Target, the protein with UniProt accession Q9ZU90: MKTELEEEEEEEWRSVHEVLLIVLPYLHSLFELLSMIRVSRSLRDAIRDETALWTKLVIEPPLSSRLTDDILSEFSSKSAGKLKTLILRQCLMVTNKGLRRVVDANPLITKIIVPGCSGLTPEGIMECVESLSKNNHKLETLHINGVNGFTKQHLSALYTYLSSEGTIDLEVCPKCDEVRMIPSCSRESCNQKQRKCRGCWLCIPRCAECAVCLVGSDTESQEAACGNDDVLCLECWLVLPKCRFCNKPYCTNHSSRRHEIAITDAASRPSFECEACYYRAGTNPYEVDYQI

Starting design, a 100-residue minibinder: TDQERINDYMQEANELQDEGNYELAVLMFFLAIFISREHNDKTMVAQIYNRLATLFSQMGNHELAIWWYMFALDVAEELGDQEMIQDVRDELERIKSQHE

The two are predicted to dock like this:
């Protein structure tokens, strides 16, 4: 018969364990896992026994902006060489050396997903993929959009290291013949056997929010507040919040550039001022509040 | 509704944190985060990041507390919420000055 203390520990552990099982399907960030293991020995031990959690390393914003090679090595070491999936989104401070260190320590990796990691080079990616292939190991997924300088020769060589059904998120653009990401377009008119809108971002004008093509649809393109002549399709423009003064929206990726305006009326919705309007208004000492 | 679930998880997590039951509090905060992310409620996400930071500070893990405050700050800056930005910066400065 268990003691009263052992029964209390079991009940607390079962309660924590039951909630952990609900949380597990939604965990994808290693930092969330590492935070939980530092809460208690009981939680650490429960998470340690879930081997599936340690085969995947996901680092994305906001953490990605702070990730150095040394920090990446520290986080990846928790997998103890069992890593299968490496996902680094917009990790601008990670270099070829940092990526190679993780790959060398984790020979079972089948998925490398590093979109927006502009600190990496084609040569660094090639070295990592070559290192993984030396044990008759086949990479299944390689997402490298945002790494500059890939050539057709690089792309051809990379495919020799992938499984027969493996994928790379770059291909030869049919419009400019450069190795680029070719966004998919959800327009029904583009779901034909041969798509006229197939091309990279430089060759095909697209909505900055949803990536649908804007070819032959000048009346459907709407000006965004994002700058660099970014445009939106009408559907995205209609649903995105607008600047109070110029009536232009930011796309979701640039929403942090909004200057929120305090609510002065309980019935009013929050509004914002875009950067262009904010700085123009800030230089006018007699500014009055107006709506465009 | 999902908003009622978020509110319930947050209320329970705050009570558990006050009682020192950090194990269950963290898990309740994560349940609230996952629903908030599904609904793209960045204001709620920033609030939960801030609560996680205070939880780790109460536990004496100042390194993790600083990381969670920095995440809260990143989201607050994305939102343009000047009050939240200043509140988080004040907390970060307090922790860093105590542990330099």
């Amino acid at each position: 018969m268990k003691t009263e203390l052992e029964e209390e520990e079991e009940e607390e552990w079962r309660s924590v364990h039951e909630v952990l099982l609900i949380v597990l399907p939604y965990l994808h960030s290693l930092f969330e896992l590492l935070s939980m293991i530092r809460v208690s020995r009981s939680l650490r031990d429960a998470i340690r026994d879930e081997t599936a959690l340690w085969t995947k390393l996901v680092i994305e914003p906001p953490l990605s902006s702070r990730l150095t090679d040394d920090i990446l090595s520290e986080f990846s070491s928790k997998s103890a060489g069992k890593l299968k999936t490496l996902i680094l989104r917009q990790c601008l401070m990670v270099t070829n050396k940092g990526l190679r260190r993780v790959v060398d320590a984790n020979p079972l990796i089948t998925k490398i997903i590093v979109p927006g990691c502009s600190g990496l080079t084609p040569e660094g990616i090639m070295e990592c993929v070559e290192s993984l292939s030396k044990n008759n190991h086949k990479l299944e997924t390689l997402h490298i959009n945002g790494v500059n300088g890939f050539t057709k020769q690089h792309l051809s060589a990379l495919y020799t290291y992938l499984s027969s059904e493996g994928t790379i998120d770059l291909e030869v653009c049919p419009k400019c013949d450069e190795v680029r990401m070719i966004p998919s377009c959800s327009r029904e008119s583009c779901n034909q056997k041969q798509r006229k809108c197939r091309g990279c971002w430089l060759c095909i004008p697209r909505c900055a929010e949803c990536a649908v093509c804007l070819v032959g649809s000048d009346t459907e393109s709407q000006e965004a507040a994002c700058g660099n002549d970014d445009v939106l399709c009408l559907e995205c423009w209609l649903v995105l919040p607008k600047c109070r003064f110029c009536n232009k929206p930011y796309c979701t990726n640039h929403s942090s550039r909004r200057h929120e305006i305090a609510i002065t009326d309980a019935a009013s919705r929050p509004s914002f001022e875009c950067e262009a309007c904010y700085y123009r208004a800030g230089t006018n000492p007699y500014e009055v509040d107006y709506q465009i | 509704t999902d908003q009622e679930r978020i509110n319930d998880y947050m209320q329970e997590a705050n009570e558990l944190q006050d009682e020192g039951n950090y194990e269950l509090a963290v898990l309740m905060f994560f349940l609230a985060i996952f629903i908030s992310r599904e609904h793209n409620d960045k204001t709620m996400v920033a609030q939960i990041y801030n609560r996680l930071a205070t939880l780790f500070s109460q536990m004496g893990n100042h390194e993790l507390a600083i990381w969670w405050y920095m995440f809260a700050l990143d989201v607050a800056e994305e939102l343009g919420d000047q009050e939240m930005i200043q509140d988080v910066r004040d907390e970060l400065e307090r922790i860093k000055s105590q542990h330099e």

The site is mostly helical and nonpolar. Binder helix 2 lies against target Val16, Val19, Val23, Tyr26 and Met36, while helix 3 meets target Ser35 and Val39. Helix 4 covers target Phe31, Pro62 and Leu63 and reaches Arg38 and Arg66.

All structures and effects on binding are computed from a model's assessment of the interface, not measured. Each candidate is built on and compared with the template, the best design so far.

## Candidate 1

Binder Leu31, which touches target Val23, goes to Tyr, and binder Phe71, which touches target Phe31, Pro62 and Leu63, goes to His. Predicted binding is essentially unchanged, and neither edit is kept. Tyr31 extends to target Ile22 and Tyr26, and His71 retains the old partners. Binder Phe34, however, loses target Val23 and Leu27, which may offset any gain.

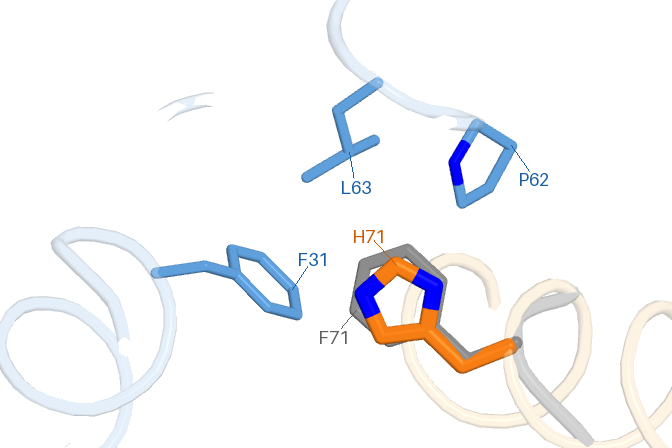
Binder Phe71 to His, with the old side chain in gray, the new one in orange, and target Phe31, Pro62 and Leu63 in blue. Here and below, any dashes link polar atoms that lie close in one sampled model; the description keeps to bonds found in a majority of the models.

## Candidate 2

The binder edits are Met70 to Leu, Glu77 to Thr and Met84 to Thr. Met70 rests on target Arg66, Glu77 grazes target Ser256, and Met84 has no stable partner. The set is predicted to make little difference, so the template stands. Leu70 moves to target Tyr290, and Thr77 meets target Arg258 and hydrogen-bonds to Glu260. Binder Trp67 and Phe71 both lose target Leu63, suggesting an even trade.

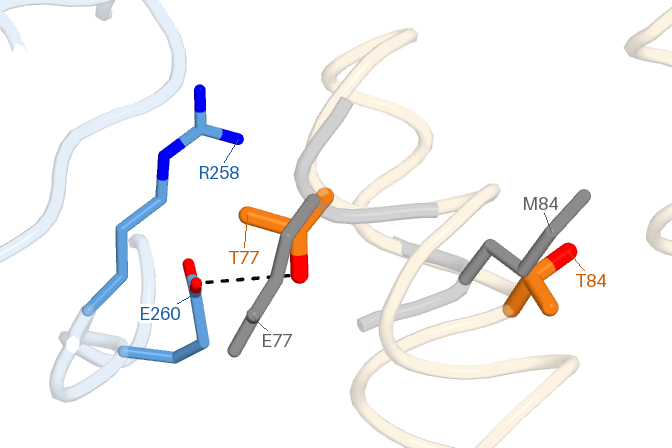
Binder Glu77 to Thr and Met84 to Thr, with target Arg258 and Glu260.

## Candidate 3

Binder Leu64, lying against target Phe31 and Arg38, goes to Gly, and binder Leu79, with no lasting target contact, goes to Lys. The pair is predicted to diminish binding and is dropped. Gly64 only skims the former partners, and binder Trp68 loses its hydrogen bond to target Ser35, although Lys79 gains a backbone hydrogen bond with target Arg258. Glycine plausibly leaves a gap and loosens helix 4, but its effect is not isolated.

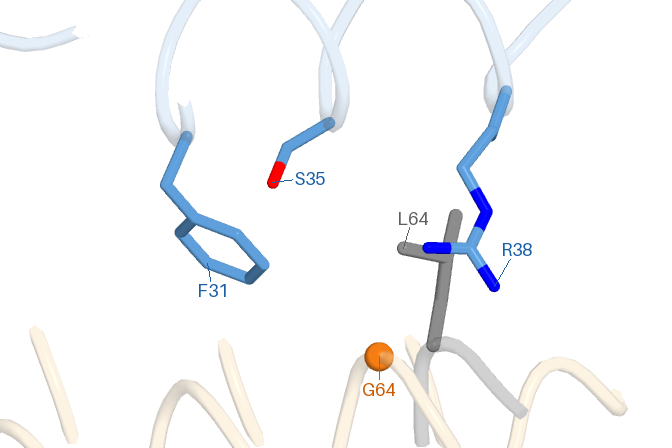
Binder Leu64 to Gly, with target Phe31, Ser35 and Arg38.

## Candidate 4

The binder edits are Phe34 to Leu and Phe71 to Leu. The first ring touches target Val23, Tyr26 and Leu27, and the second touches target Phe31, Pro62 and Leu63. Together the edits are predicted to boost binding, and this candidate becomes the template. Binder Leu34 keeps only target Tyr26, while Leu71 keeps target Phe31 and Pro62. Smaller side chains may let the helices seat better, since binder Leu27 now reaches target Met36.

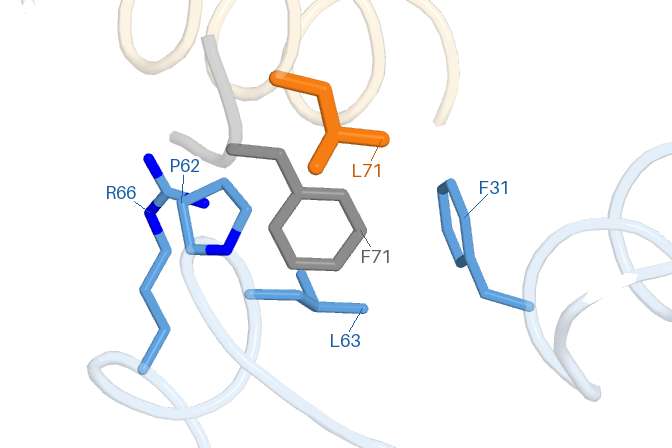
Binder Phe71 to Leu, with target Phe31, Pro62, Leu63 and Arg66.

## Candidate 5

Two binder loop residues change, Asn61 to Glu and Gly80 to Asp. Asn61 brushes target Arg38, and Gly80 has no regular partner. Predicted binding holds level, and the template stays. Glu61 forms a salt bridge with target Arg38, and Asp80 forms one with target Arg258. Asp80 also sits near target Glu260, where repulsion may cancel some benefit.

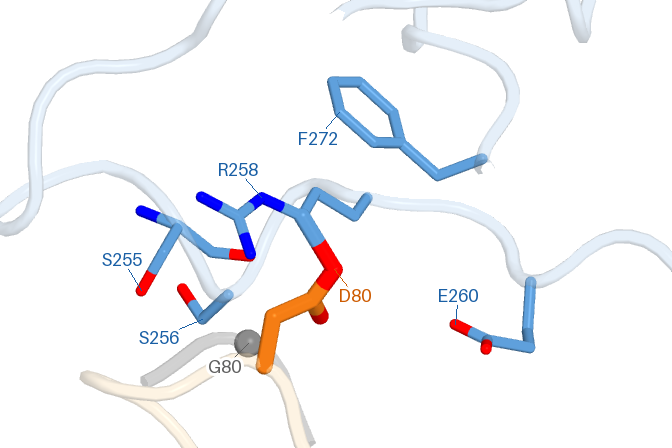
Binder Gly80 to Asp, with target Ser255, Arg258 and Glu260.

## Candidate 6

This candidate combines binder Leu71 to Phe, Glu77 to Thr and Met84 to Thr. Leu71 contacts target Phe31 and Pro62, Glu77 just reaches target Glu260, and Met84 lacks a stable contact. Diminished binding is predicted, and the edits are discarded. Phe71 gains no partner, Thr77 meets target Arg258, and binder Leu27 loses target Met36. The larger ring may hinder seating, although the threonines could also contribute.

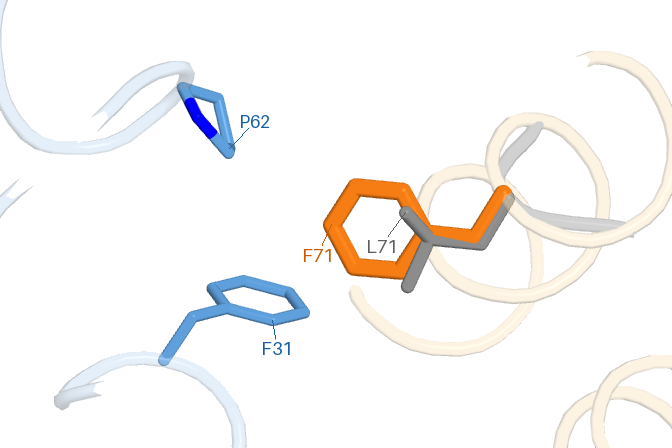
Binder Leu71 to Phe, with target Phe31 and Pro62.

## Candidate 7

The sole edit is binder Leu34 to Phe, at a position touching target Tyr26. It is predicted neither to boost nor to diminish binding, and is not adopted. The ring regains target Val23 and Leu27. Because either residue serves here, the gain in candidate 4 more likely comes from Leu71.

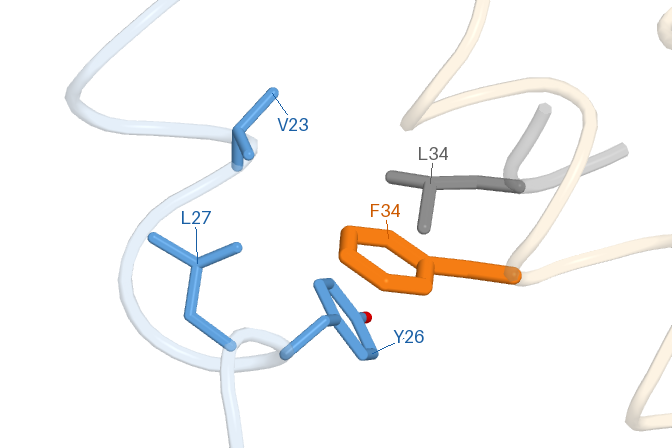
Binder Leu34 to Phe, with target Val23, Tyr26 and Leu27.

## Candidate 8

Binder Tyr22, in marginal contact with target Val39, goes to Phe. No appreciable change in binding is predicted, and the template remains. Phe22 is equally peripheral, so the lost hydroxyl probably does little for the interface.

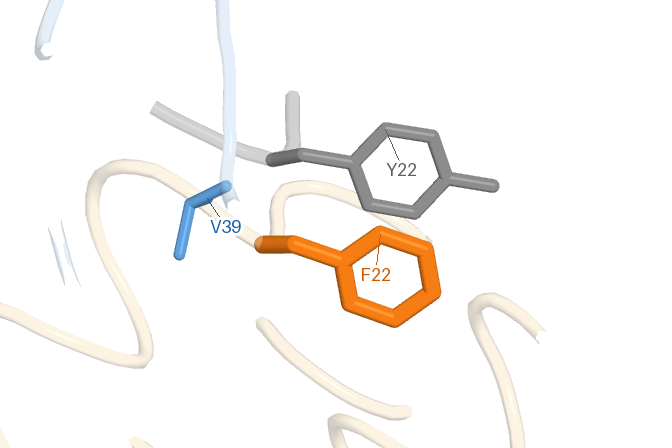
Binder Tyr22 to Phe, with target Val39.

## Candidate 9

The binder edits are Leu34 to Phe, Leu71 to Phe and Glu77 to Thr. The first leucine touches target Tyr26, the second touches target Phe31 and Pro62, and Glu77 grazes target Glu260. Predicted binding stays about the same, and nothing is carried forward. Both rings keep the leucines' partners, while Thr77 finds no lasting one. These contacts do not explain the difference from candidate 6, and any advantage of Leu71 appears to depend on context.

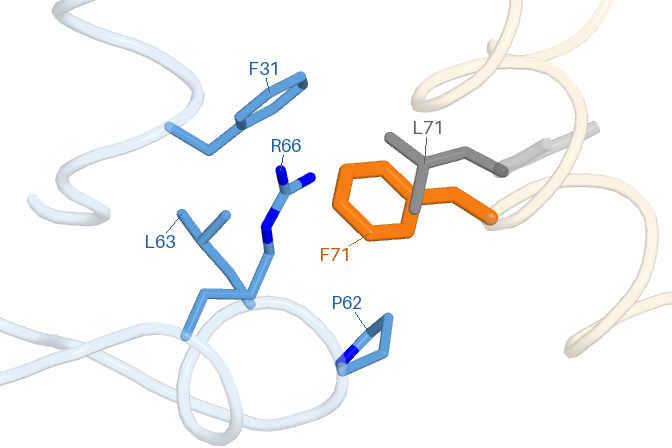
Binder Leu71 to Phe, with target Phe31, Pro62, Leu63 and Arg66.

## Candidate 10

Binder Leu34, against target Tyr26, goes to Phe, as does binder Leu64, against target Phe31, Ser35 and Arg38. A boost in binding is predicted, making this the new template. Phe34 adds target Val23, and Phe64 adds target Leu34. Since Phe34 alone is neutral in candidate 7, Phe64 is the likelier cause, perhaps because its broad nonpolar ring better fills the space beside target Phe31.

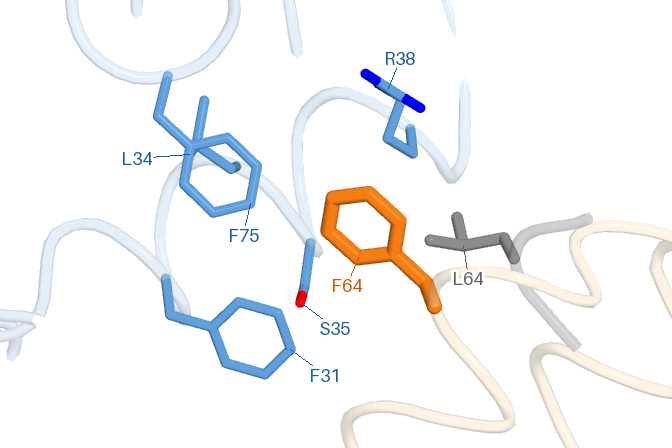
Binder Leu64 to Phe, with target Phe31, Leu34, Ser35 and Arg38.

## Candidate 11

The edits, Arg5 to Glu and Leu16 to Gln, lie in binder helix 1, where neither old residue consistently touches the target. They leave predicted binding much as it is and are not retained. The new side chains also stay off the interface, which probably explains the tolerance.

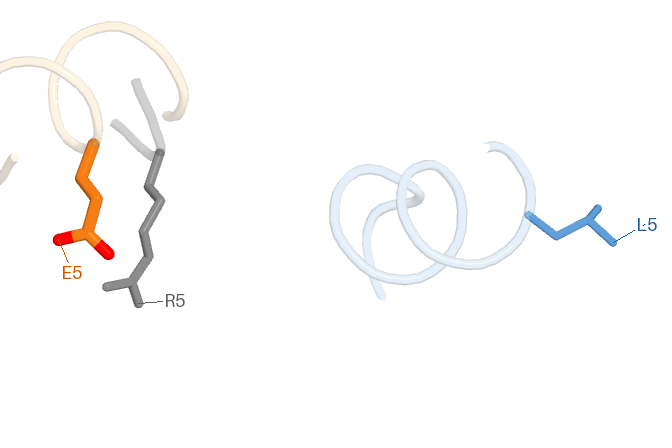
Binder Arg5 to Glu, with target Leu5.

## Candidate 12

Binder Phe64, seated against target Phe31, Leu34, Ser35 and Arg38, goes to His. This edit is predicted to diminish binding, so Phe64 stays. His64 keeps those partners and adds a hydrogen bond to Ser35, but the binder shifts and its Leu27 loses target Met36. The new bond apparently cannot compensate for a smaller, more polar ring, consistent with the preference for nonpolar bulk suggested by candidates 3 and 10.

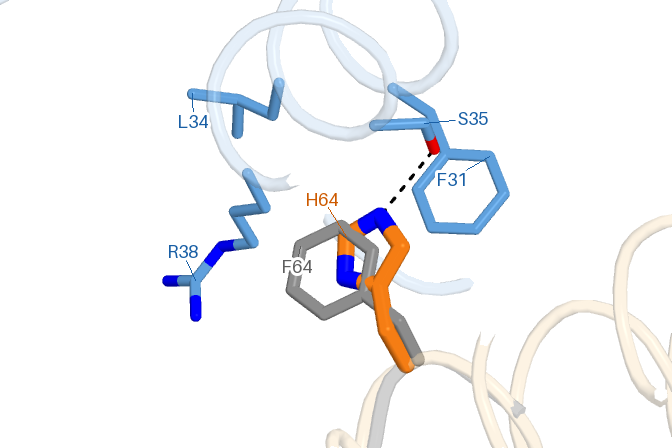
Binder Phe64 to His, with target Phe31, Leu34, Ser35 and Arg38.

## Candidate 13

The binder edits are Asn61 to Glu, Met70 to Gln and Glu77 to Thr. Asn61 lightly touches target Arg38, Met70 lies on target Pro62, Leu63 and Arg66, and Glu77 has no stable partner. The combination is predicted to boost binding and becomes the template. Glu61 forms a salt bridge with target Arg38. Gln70 withdraws from the target, while binder Glu63 pairs with target Arg66. Thr77 meets target Ser255 and Arg258, with a backbone hydrogen bond to the latter. Better charge pairing may be responsible, but no single edit can be credited.

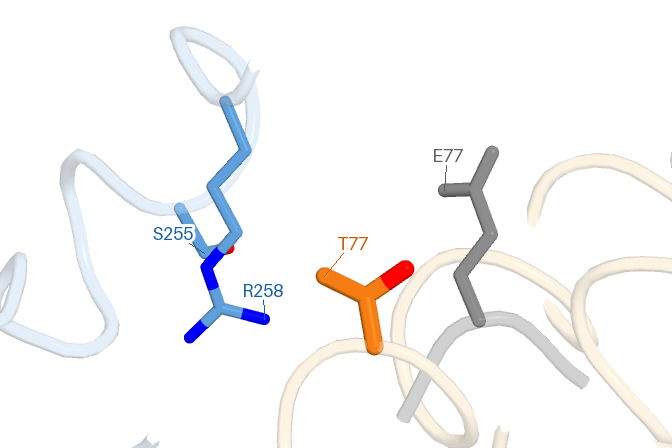
Binder Glu77 to Thr, with target Ser255 and Arg258.

## Candidate 14

Binder Phe30, which contacts target Leu27, Glu32 and Met36, goes to Tyr. Binding is predicted to remain similar, and the template is kept. Tyr30 adds target Val23 and a hydrogen bond to the backbone of target Glu32. That bond may only repay the cost of stripping water from the hydroxyl.

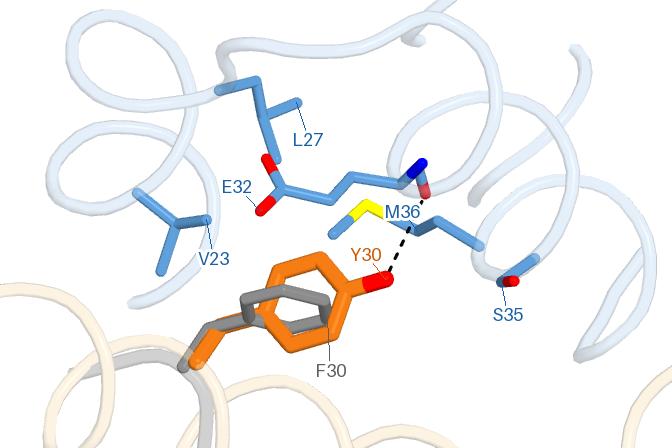
Binder Phe30 to Tyr, with target Val23, Leu27, Glu32 and Met36.

## Final design

The best design overall is candidate 13: TDQERINDYMQEANELQDEGNYELAVLMFFLAIFISREHNDKTMVAQIYNRLATLFSQMGEHEFAIWWYQLALDVATELGDQEMIQDVRDELERIKSQHE

It differs from the start by Asn61 to Glu, Leu64 to Phe, Met70 to Gln, Phe71 to Leu and Glu77 to Thr. Together these edits are predicted to boost binding greatly, and the interface is modelled with confidence.

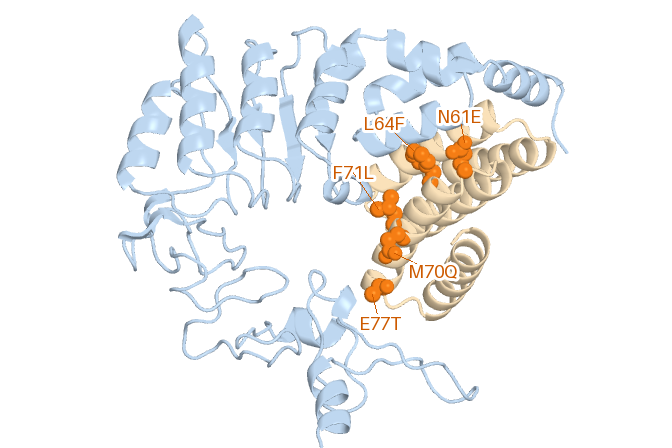
The final complex, with the target in pale blue, the binder in pale orange, and side chains that differ from the start as orange spheres.

The predictions favor a nonpolar core built mainly from binder helices 2 and 4. On helix 2, binder Leu27, Phe30, Leu31 and either Phe or Leu at 34 cover the surface around target Val23, Tyr26 and Met36. On helix 4, Phe64, Trp67, Trp68 and Leu71 surround target Phe31. The clearest preference is for a large nonpolar ring at 64, while leucine at 71 is favored only in some contexts.

At the rim, the favored design pairs binder Glu61, Glu63 and Arg37 with target Arg38, Arg66 and Glu32, respectively, and sets the small polar Thr77 against target Arg258. Glu61, Gln70 and Thr77 are supported only as a group. The predictions argue against histidine and probably glycine at binder position 64, and against assuming that an extra hydrogen bond or salt bridge is enough to improve a design.